# Designing a minibinder for the helical face and edge strand of RelE

The surface covered here belongs to an archaeal RelE, the toxin of an addiction module. It consists of an exposed β-strand and the helical stretch that follows, with hydrophobic side chains bordered by charged ones. The binder has 63 residues. Every structure is a prediction, and every effect on binding comes from a model's assessment of the interface rather than from measurement.

Target sequence: MSWSVELTERAFRDLGSLDPVVGRRVVAKLEEAAGNPSRFFARLVGSDEFRMRVGDYRVLAILAHEMKVIVVARIEHRSRVYARR

Starting binder: ERSITLRVWFSPDREEIVNKIAERFKKQFASDAVVDYLPFDENDDGSDDDSEKLLELIIYLKE

Predicted structure:
């Protein structure tokens, strides 16, 4: 019933670059999401990608429902666009 | 008992970088991680083989 979790090389690099506390939270939330991805990931408008929030970060992934695989494409810090003005 | 397996597909010519990232990752999860590699084929000359390799990391979650 649990989904498999795969990471692109980019996503693996992103994960390894996180502060250790944040990285552990991301992995833990991915484990929870693997049991029921639709409860954690929301599809981005106009895209095939899905997003899951982990604190100030976003985990961006493709959900391959037929194979039950979460393919993590990248992990990005929430943009503070209005803070950049 | 709780664990998650993370799978990373990579090109053989990127193995050194992937290994460095994996070592950093192991330090983050020291006692809670087991890194397992599928067989590596250095002779992927691009003939008719799949050129990508797989790294698996098994992370045991505290609970």
């Amino acid at each position: 019933m649990s989904w498999s979790v795969e990471l692109t090389e980019r996503a693996f690099r992103d994960l390894g670059s996180l502060d250790p506390v944040v990285g552990r939270r991301v992995v833990a939330k991915l484990e929870e999401a693997a049991g029921n991805p639709s409860r954690f990931f929301a599809r981005l408008v106009g895209s095939d990608e899905f997003r899951m929030r982990v604190g100030d970060y976003r985990v961006l992934a493709i959900l391959a429902h037929e194979m039950k695989v979460i393919v993590v494409a990248r992990i990005e810090h929430r943009s503070r666009v209005y803070a950049r003005r | 008992e709780r664990s998650i397996t993370l799978r990373v597909w990579f090109s053989p010519d990127r193995e050194e970088i992937v290994n460095k990232i994996a070592e950093r990752f192991k330090k983050q999860f020291a006692s809670d991680a087991v890194v397992d590699y599928l067989p590596f084929d250095e002779n992927d000359d691009g003939s008719d083989d799949d050129s990508e390799k797989l790294l698996e990391l098994i992370i045991y979650l505290k609970e």

In the starting complex, binder strand 1 pairs with target Val5 to Leu7, while helix 1 and strand 3 lie against the helical face. Each candidate is compared with the reference, meaning the best design so far. Substitutions are always in the binder, and target residues are labelled as such.

## The binder's strands

The candidate p.Leu6Met + p.Leu55Arg is predicted to bind more weakly than the starting design. Met6 touches target Val5 and Leu7 just as leucine does, but Arg55 gives up the packing of Leu55 against target Phe12. Strand 1 gains some contacts and loses another. A charge replacing a hydrophobic contact is a plausible cause, although the two substitutions are not separated.

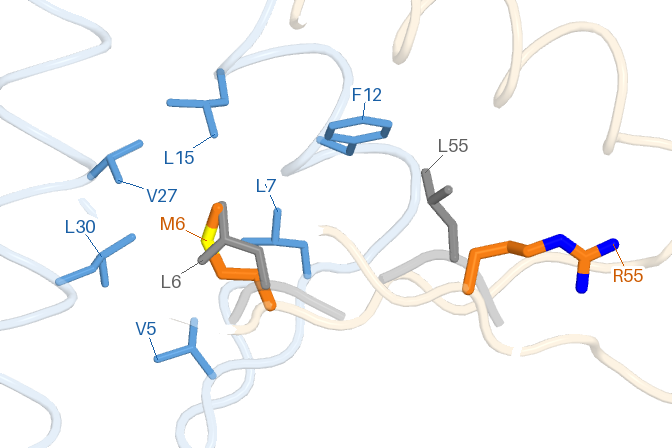
The p.Leu6Met + p.Leu55Arg sites with target Val5, Leu7 and Phe12, showing old side chains in gray, new ones in orange and target residues in blue. In every panel, a dashed line is a polar contact in that particular model; only those that persist from model to model count as bonds in the text.

With p.Leu57Asn, the binder is far less likely to bind, by the model. Leu57 also rests on target Phe12, and the variant cannot be placed reliably. Asparagine is close to leucine in size, so the likely problem is a polar amide where the ring needs a hydrophobic partner.

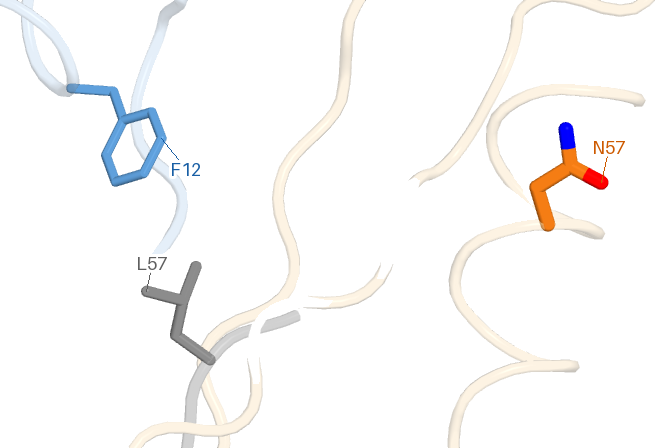
The p.Leu57Asn variant laid onto the reference pose, beside target Phe12.

The substitution p.Leu55Tyr is predicted to destabilize the complex severely. Leucine's contact with target Phe12 gives way to an uncertain docking arrangement. Tyrosine, like arginine, is larger and more polar than leucine, which suggests that this position prefers a compact hydrophobic group.

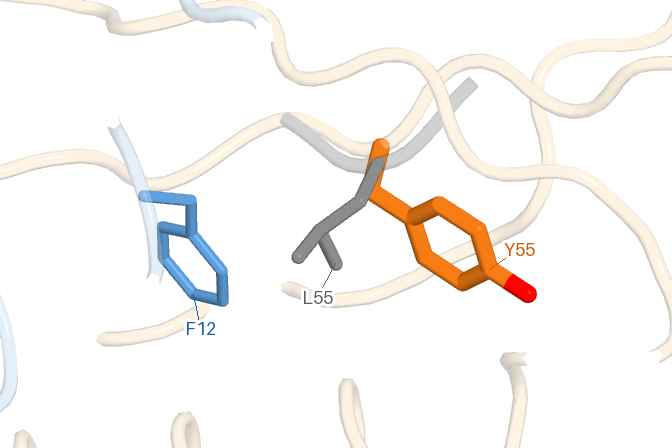
Position 55 in p.Leu55Tyr, with target Phe12.

## Helix 1 and its surroundings

Predicted binding is essentially unchanged by p.Val18Met. Both side chains pack against target Glu9 and Phe12, and binder Val8 picks up target Leu7. This helix position apparently has room for a longer hydrophobic residue without benefiting from it. Val18 stays.

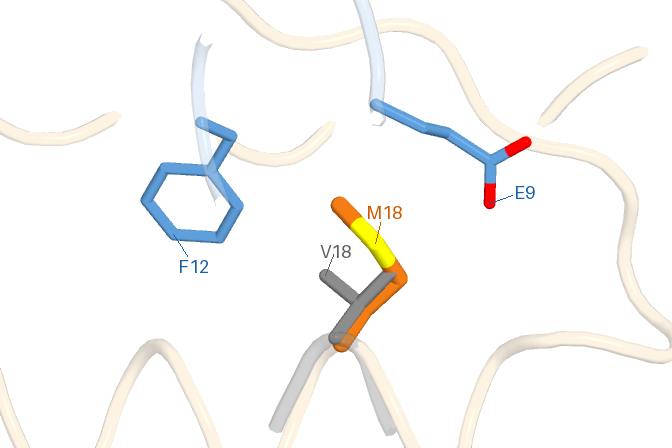
The p.Val18Met site with target Glu9 and Phe12.

Next, p.Arg14Glu leaves the binder about as likely to bind, by the model. Arg14, in the loop before the helix, forms a salt bridge with target Glu9, whereas Glu14 puts a like charge beside it. Val18 also loses that neighbour. Meanwhile, binder Arg7 gains a salt bridge to target Glu6, and Trp9 a backbone hydrogen bond to target Leu7. These may compensate, or the original charge pair may contribute little. The reference keeps Arg14.

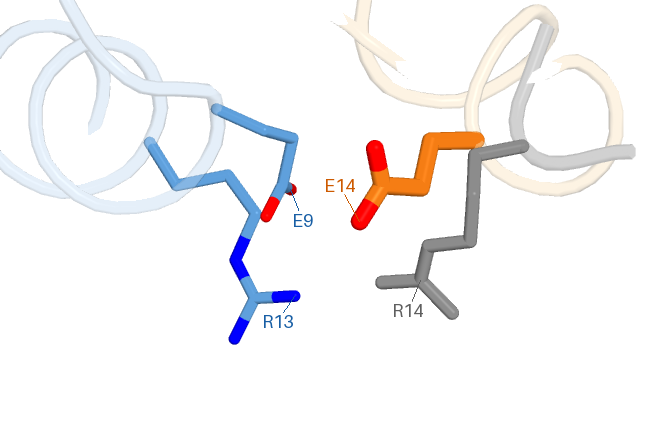
The p.Arg14Glu site with target Glu9 and Arg13.

Combining p.Arg24Lys + p.Leu57Tyr gives a candidate predicted to bind more weakly. Binder Arg24 only grazes target Gly16, and lysine similarly brushes target Gly16 and Ser17. Tyr57 still reaches target Phe12, so the contacts do not explain the decline. A poorer fit of the polar ring is possible, but either substitution could contribute.

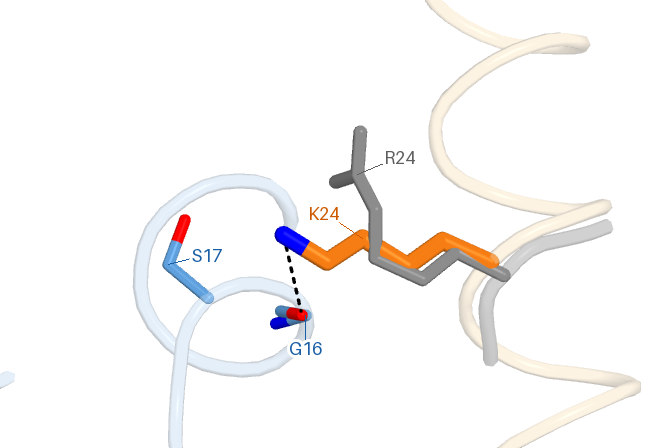
The p.Arg24Lys site with target Gly16 and Ser17.

For p.Gln28Glu, predicted affinity holds steady. Gln28 hydrogen-bonds to the backbone of target Leu18 and lies against target Pro20. Glutamate, which lacks the amide donor, keeps the proline contact and has a backbone hydrogen bond to target Arg24 instead. Small gains and losses elsewhere seem to balance, and Gln28 remains.

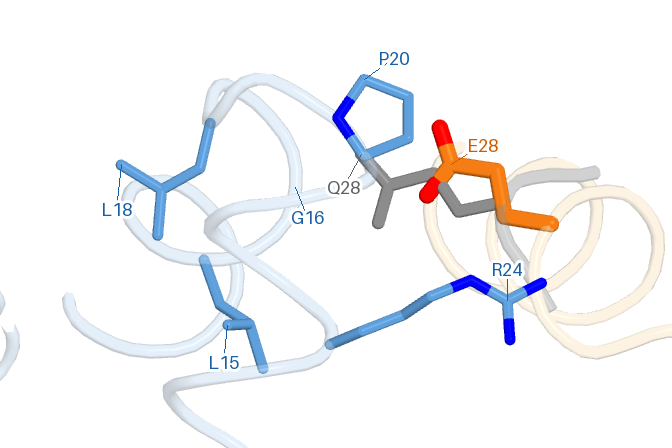
The p.Gln28Glu site with target Leu18, Pro20 and Arg24.

The pair p.Arg24Met + p.Leu61Ala is much less likely to bind, by the model, and yields no dependable pose. In the reference, binder Arg24 is marginal to the interface, while Leu61 covers target Ala28 and Glu31. Shortening the leucine may uncover that end of the site, though its effect is not isolated.

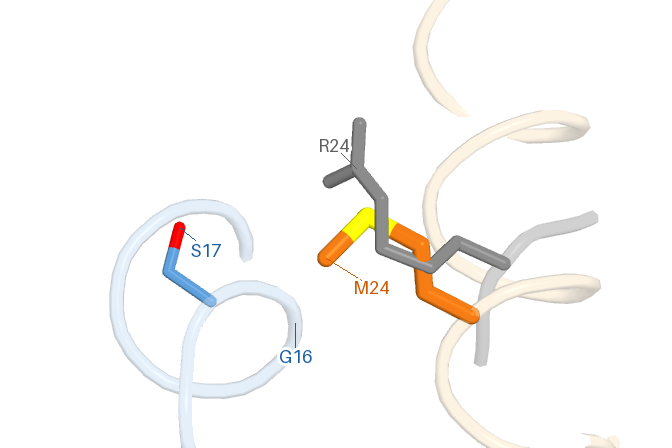
The p.Arg24Met site near target Gly16 and Ser17, with the variant laid onto the reference pose.

The model sees no real change in binding with p.Ile17Leu. Neither isomer makes steady contact with the target, and only the contact between binder Val18 and target Glu9 drops out. The swap is not kept.

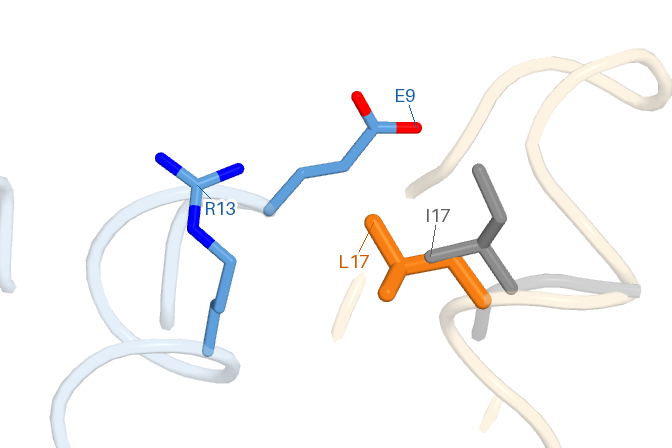
The p.Ile17Leu site with target Glu9 and Arg13.

## The strand pairing and the central patch

Together, p.Arg7Val + p.Leu55Glu are predicted to destabilize the complex greatly, leaving its arrangement uncertain. Arg7 pairs through its backbone with target Val5 and Leu7, and packs against target Glu6. Valine could in principle keep the pairing. Glu55 brings a charge to the position facing target Phe12, which fits the earlier trouble with polar replacements without proving the cause.

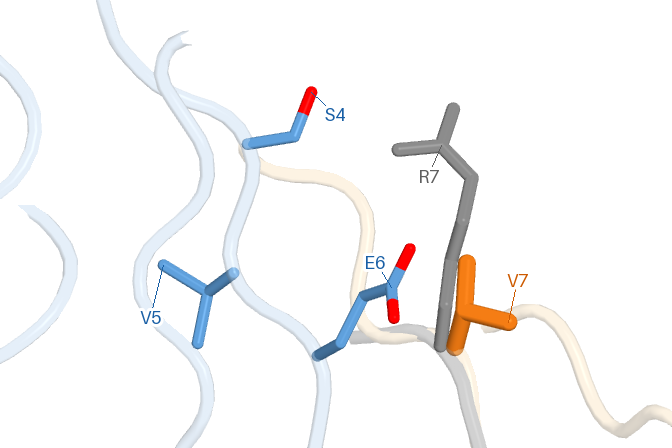
The p.Arg7Val site with target Ser4, Val5 and Glu6.

The candidate p.Phe25Ile is predicted to bind more tightly and becomes the reference. Phe25 in helix 1 contacts target Phe12 and Leu15; isoleucine keeps both and adds target Gly16. Binder Arg24 now also packs against that glycine, and Phe29 reaches target Gly23. Glycine leaves a helix surface open to close approach, so a smaller, branched side chain may let the two helices settle together.

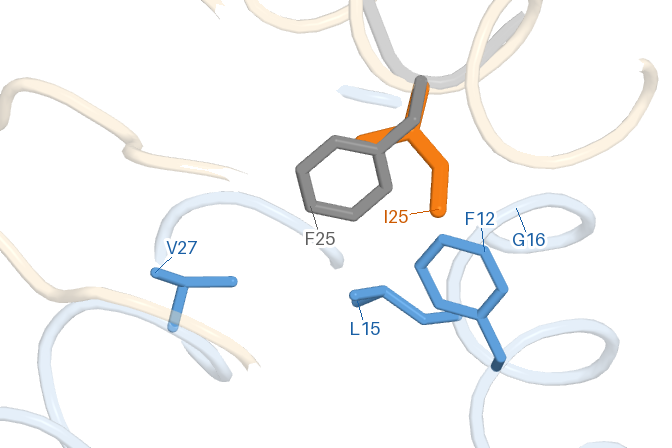
The p.Phe25Ile site with target Phe12, Leu15, Gly16 and Val27.

Against this reference, p.Val8Tyr + p.Leu57Asp is far less likely to bind, by the model. Both original residues touch target Phe12, and no trustworthy pose emerges without them. Aspartate at 57 echoes the asparagine result, but a bulky tyrosine at 8 could also crowd the patch.

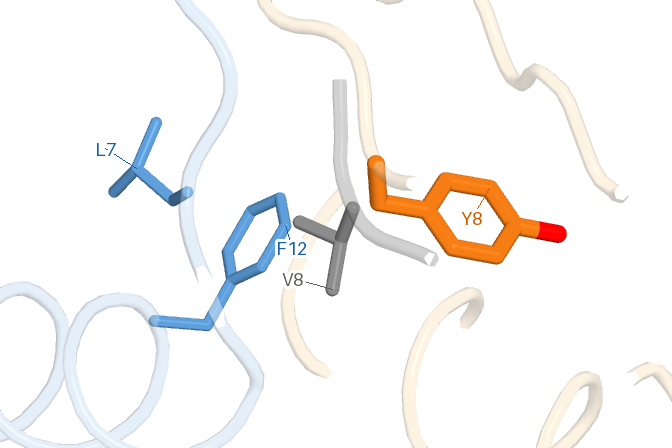
The p.Val8Tyr site with target Leu7 and Phe12.

Introducing p.Ser47Leu has no appreciable effect on predicted binding. This helix 2 position makes no lasting target contact with either side chain, although binder Phe29 loses touch with target Gly23. The reference retains serine.

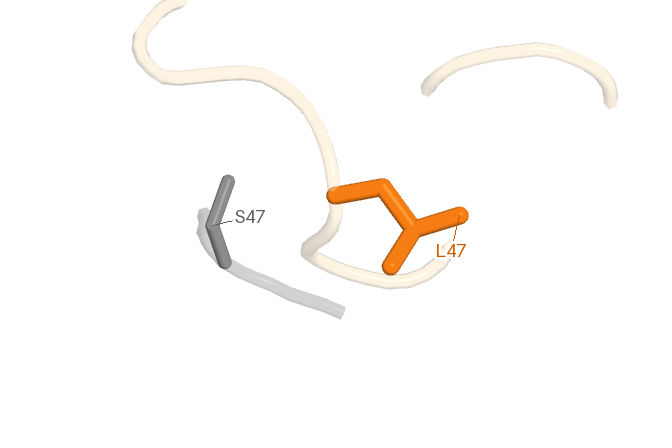
The p.Ser47Leu site, with the old binder laid onto the new pose and no target residue close enough to draw.

A much weaker interaction is predicted for p.Arg7Pro + p.Trp9His, which the model cannot dock with confidence. Proline has no backbone NH, so it cannot fully reproduce the pairing of Arg7 with target Val5 and Leu7. Histidine also replaces the tryptophan that hydrogen-bonds to target Glu6. Disrupted pairing is a reasonable inference, though the effects cannot be told apart.

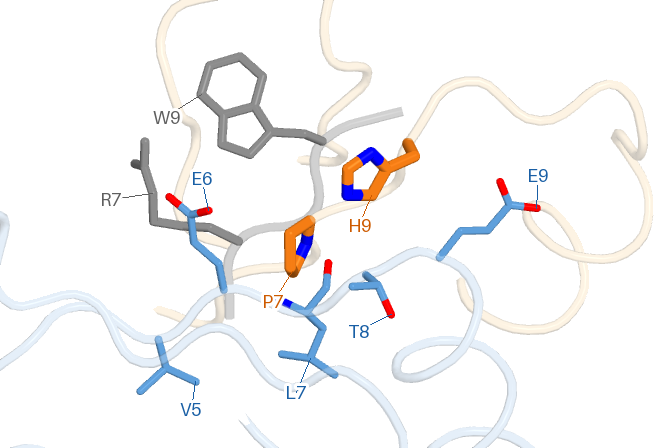
The p.Arg7Pro + p.Trp9His variant laid onto the reference pose, alongside target Val5 to Glu9.

With p.Tyr37Ile, the predicted stability of the complex stays about level. This strand 2 position has no steady target contact before or after, which probably explains the indifference. Tyr37 is kept.

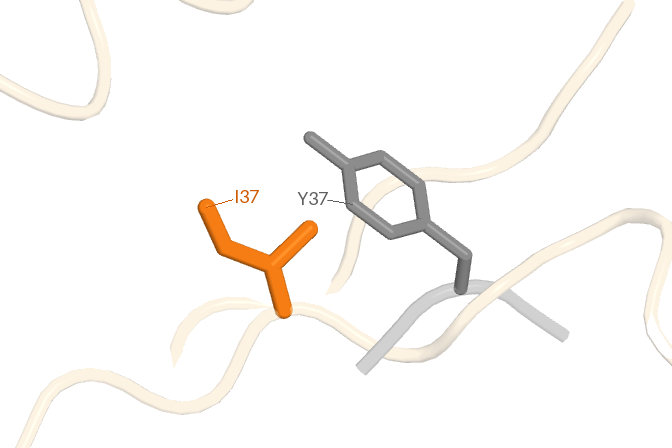
The p.Tyr37Ile site, with the old binder laid onto the new pose and no target residue within drawing range.

## The helical face and its borders

The combination p.Ser31Phe + p.Ser47Leu is predicted to stabilize the complex, and both substitutions enter the reference. Ser31, in the loop after helix 1, makes no steady contact, but phenylalanine packs against target Arg24 and Val27. An aromatic ring suits both the valine and the aliphatic stem of arginine.

The neighbours rearrange too. Binder Phe29 gains target Leu18 and Pro20, and trades packing against target Arg24 for a backbone hydrogen bond to it, while Gln28 loses its contacts with target Pro20 and Arg24. Leu47 remains off the interface and was neutral alone, so Phe31 most likely supplies the gain.

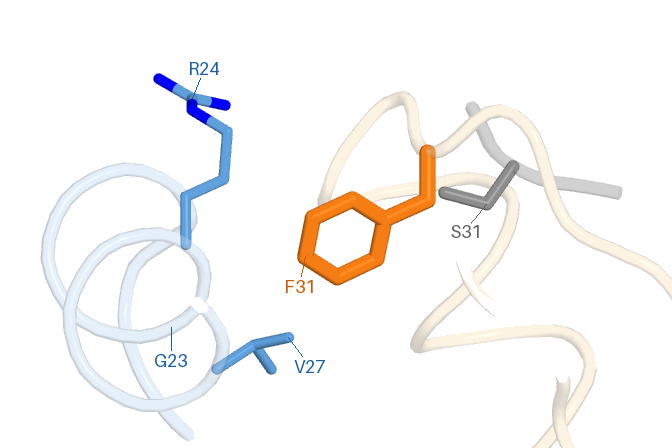
The p.Ser31Phe site with target Gly23, Arg24 and Val27.

From there, p.Ile25Leu is predicted to bind more weakly. Leucine touches the same target residues, Phe12, Leu15 and Gly16, and binder Phe29 gains that glycine. However, Leu57 loses target Phe12 and Val18 loses target Glu9. Since isoleucine outperforms both phenylalanine and its own isomer, shape appears to matter here, perhaps through branching next to the backbone.

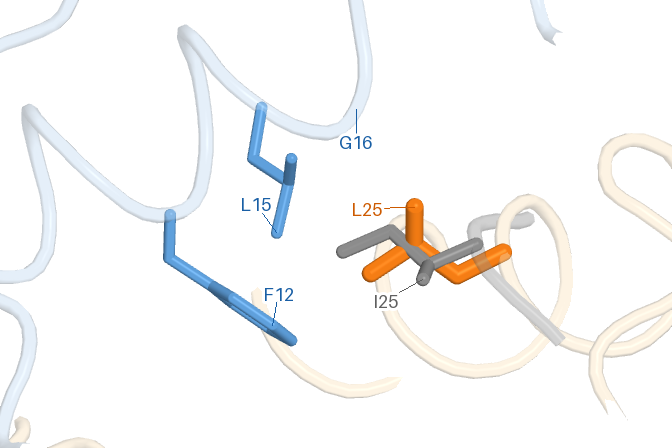
The p.Ile25Leu site with target Phe12, Leu15 and Gly16.

The candidate p.Arg7Gly + p.Trp9Tyr is less likely to bind, by the model. Gly7 preserves the backbone pairing with target Val5 and Leu7 but loses the side-chain packing on target Glu6. Tyr9 rests against that glutamate without tryptophan's hydrogen bond. Either loss, or glycine's flexibility within a strand, could be responsible.

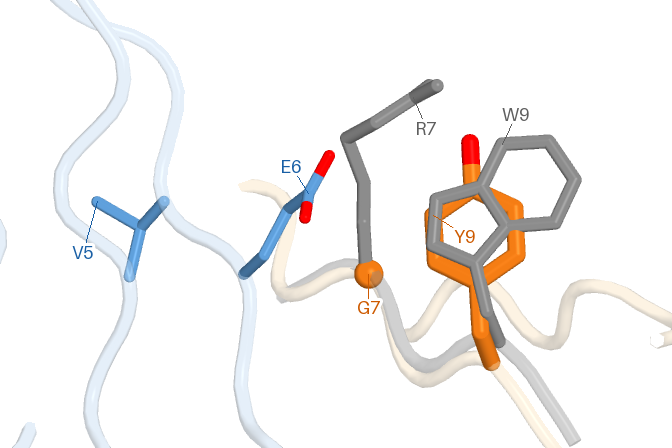
The p.Arg7Gly + p.Trp9Tyr sites with target Val5 and Glu6.

Predicted binding stays much the same with p.Ile21Thr. Ile21 touches target Phe12 and Arg13, and the smaller threonine keeps only the former, suggesting that the arginine contact is dispensable. The reference keeps Ile21.

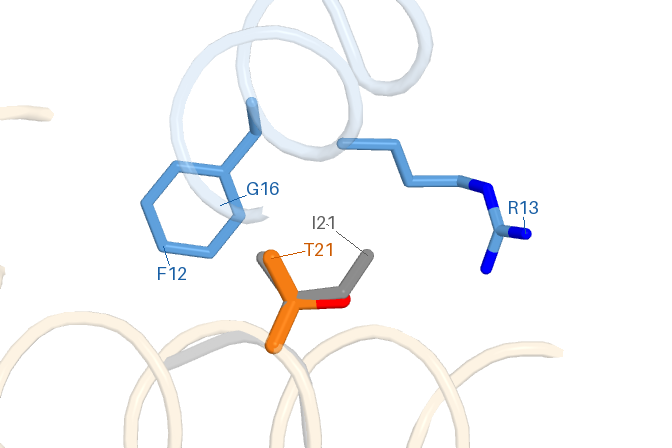
The p.Ile21Thr site with target Phe12, Arg13 and Gly16.

## The whole interface

The best design carries p.Phe25Ile + p.Ser31Phe + p.Ser47Leu. It is predicted to bind far more tightly than the starting binder, with a confidently modelled interface.

Final binder: ERSITLRVWFSPDREEIVNKIAERIKKQFAFDAVVDYLPFDENDDGLDDDSEKLLELIIYLKE

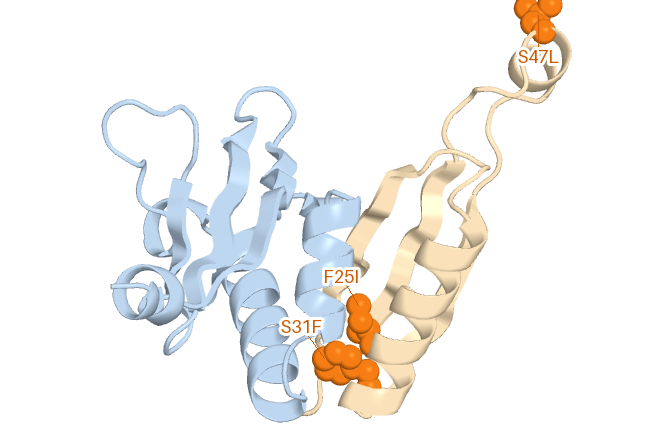
The whole final complex, with the target pale blue, the binder pale orange and the side chains that differ from the start as orange spheres.

The predictions favor a hydrophobic enclosure around target Phe12, supplied by binder Val8, Val18, Ile21, Ala22, Ile25, Leu55 and Leu57. Leucine is the preferred residue among those tried at 55 and 57, where every candidate with a polar or charged replacement fares worse. Position 25 favors isoleucine over leucine or phenylalanine, while 18 tolerates methionine and 21 threonine.

Further along the helical face, the model favors an aromatic ring at 31 against target Arg24 and Val27, with Phe29 covering target Leu15, Leu18, Pro20 and Gly23. At the edge strand, it favors intact backbone pairing with target Val5 and Leu7, with Arg7 and Trp9 beside target Glu6. Proline or glycine at 7 and alanine at 61 are best avoided, although that evidence comes only from paired substitutions. The salt bridge at 14 appears negotiable, and the changes tried at 17, 37 and 47, which lack steady target contacts, offer no predicted gain on their own.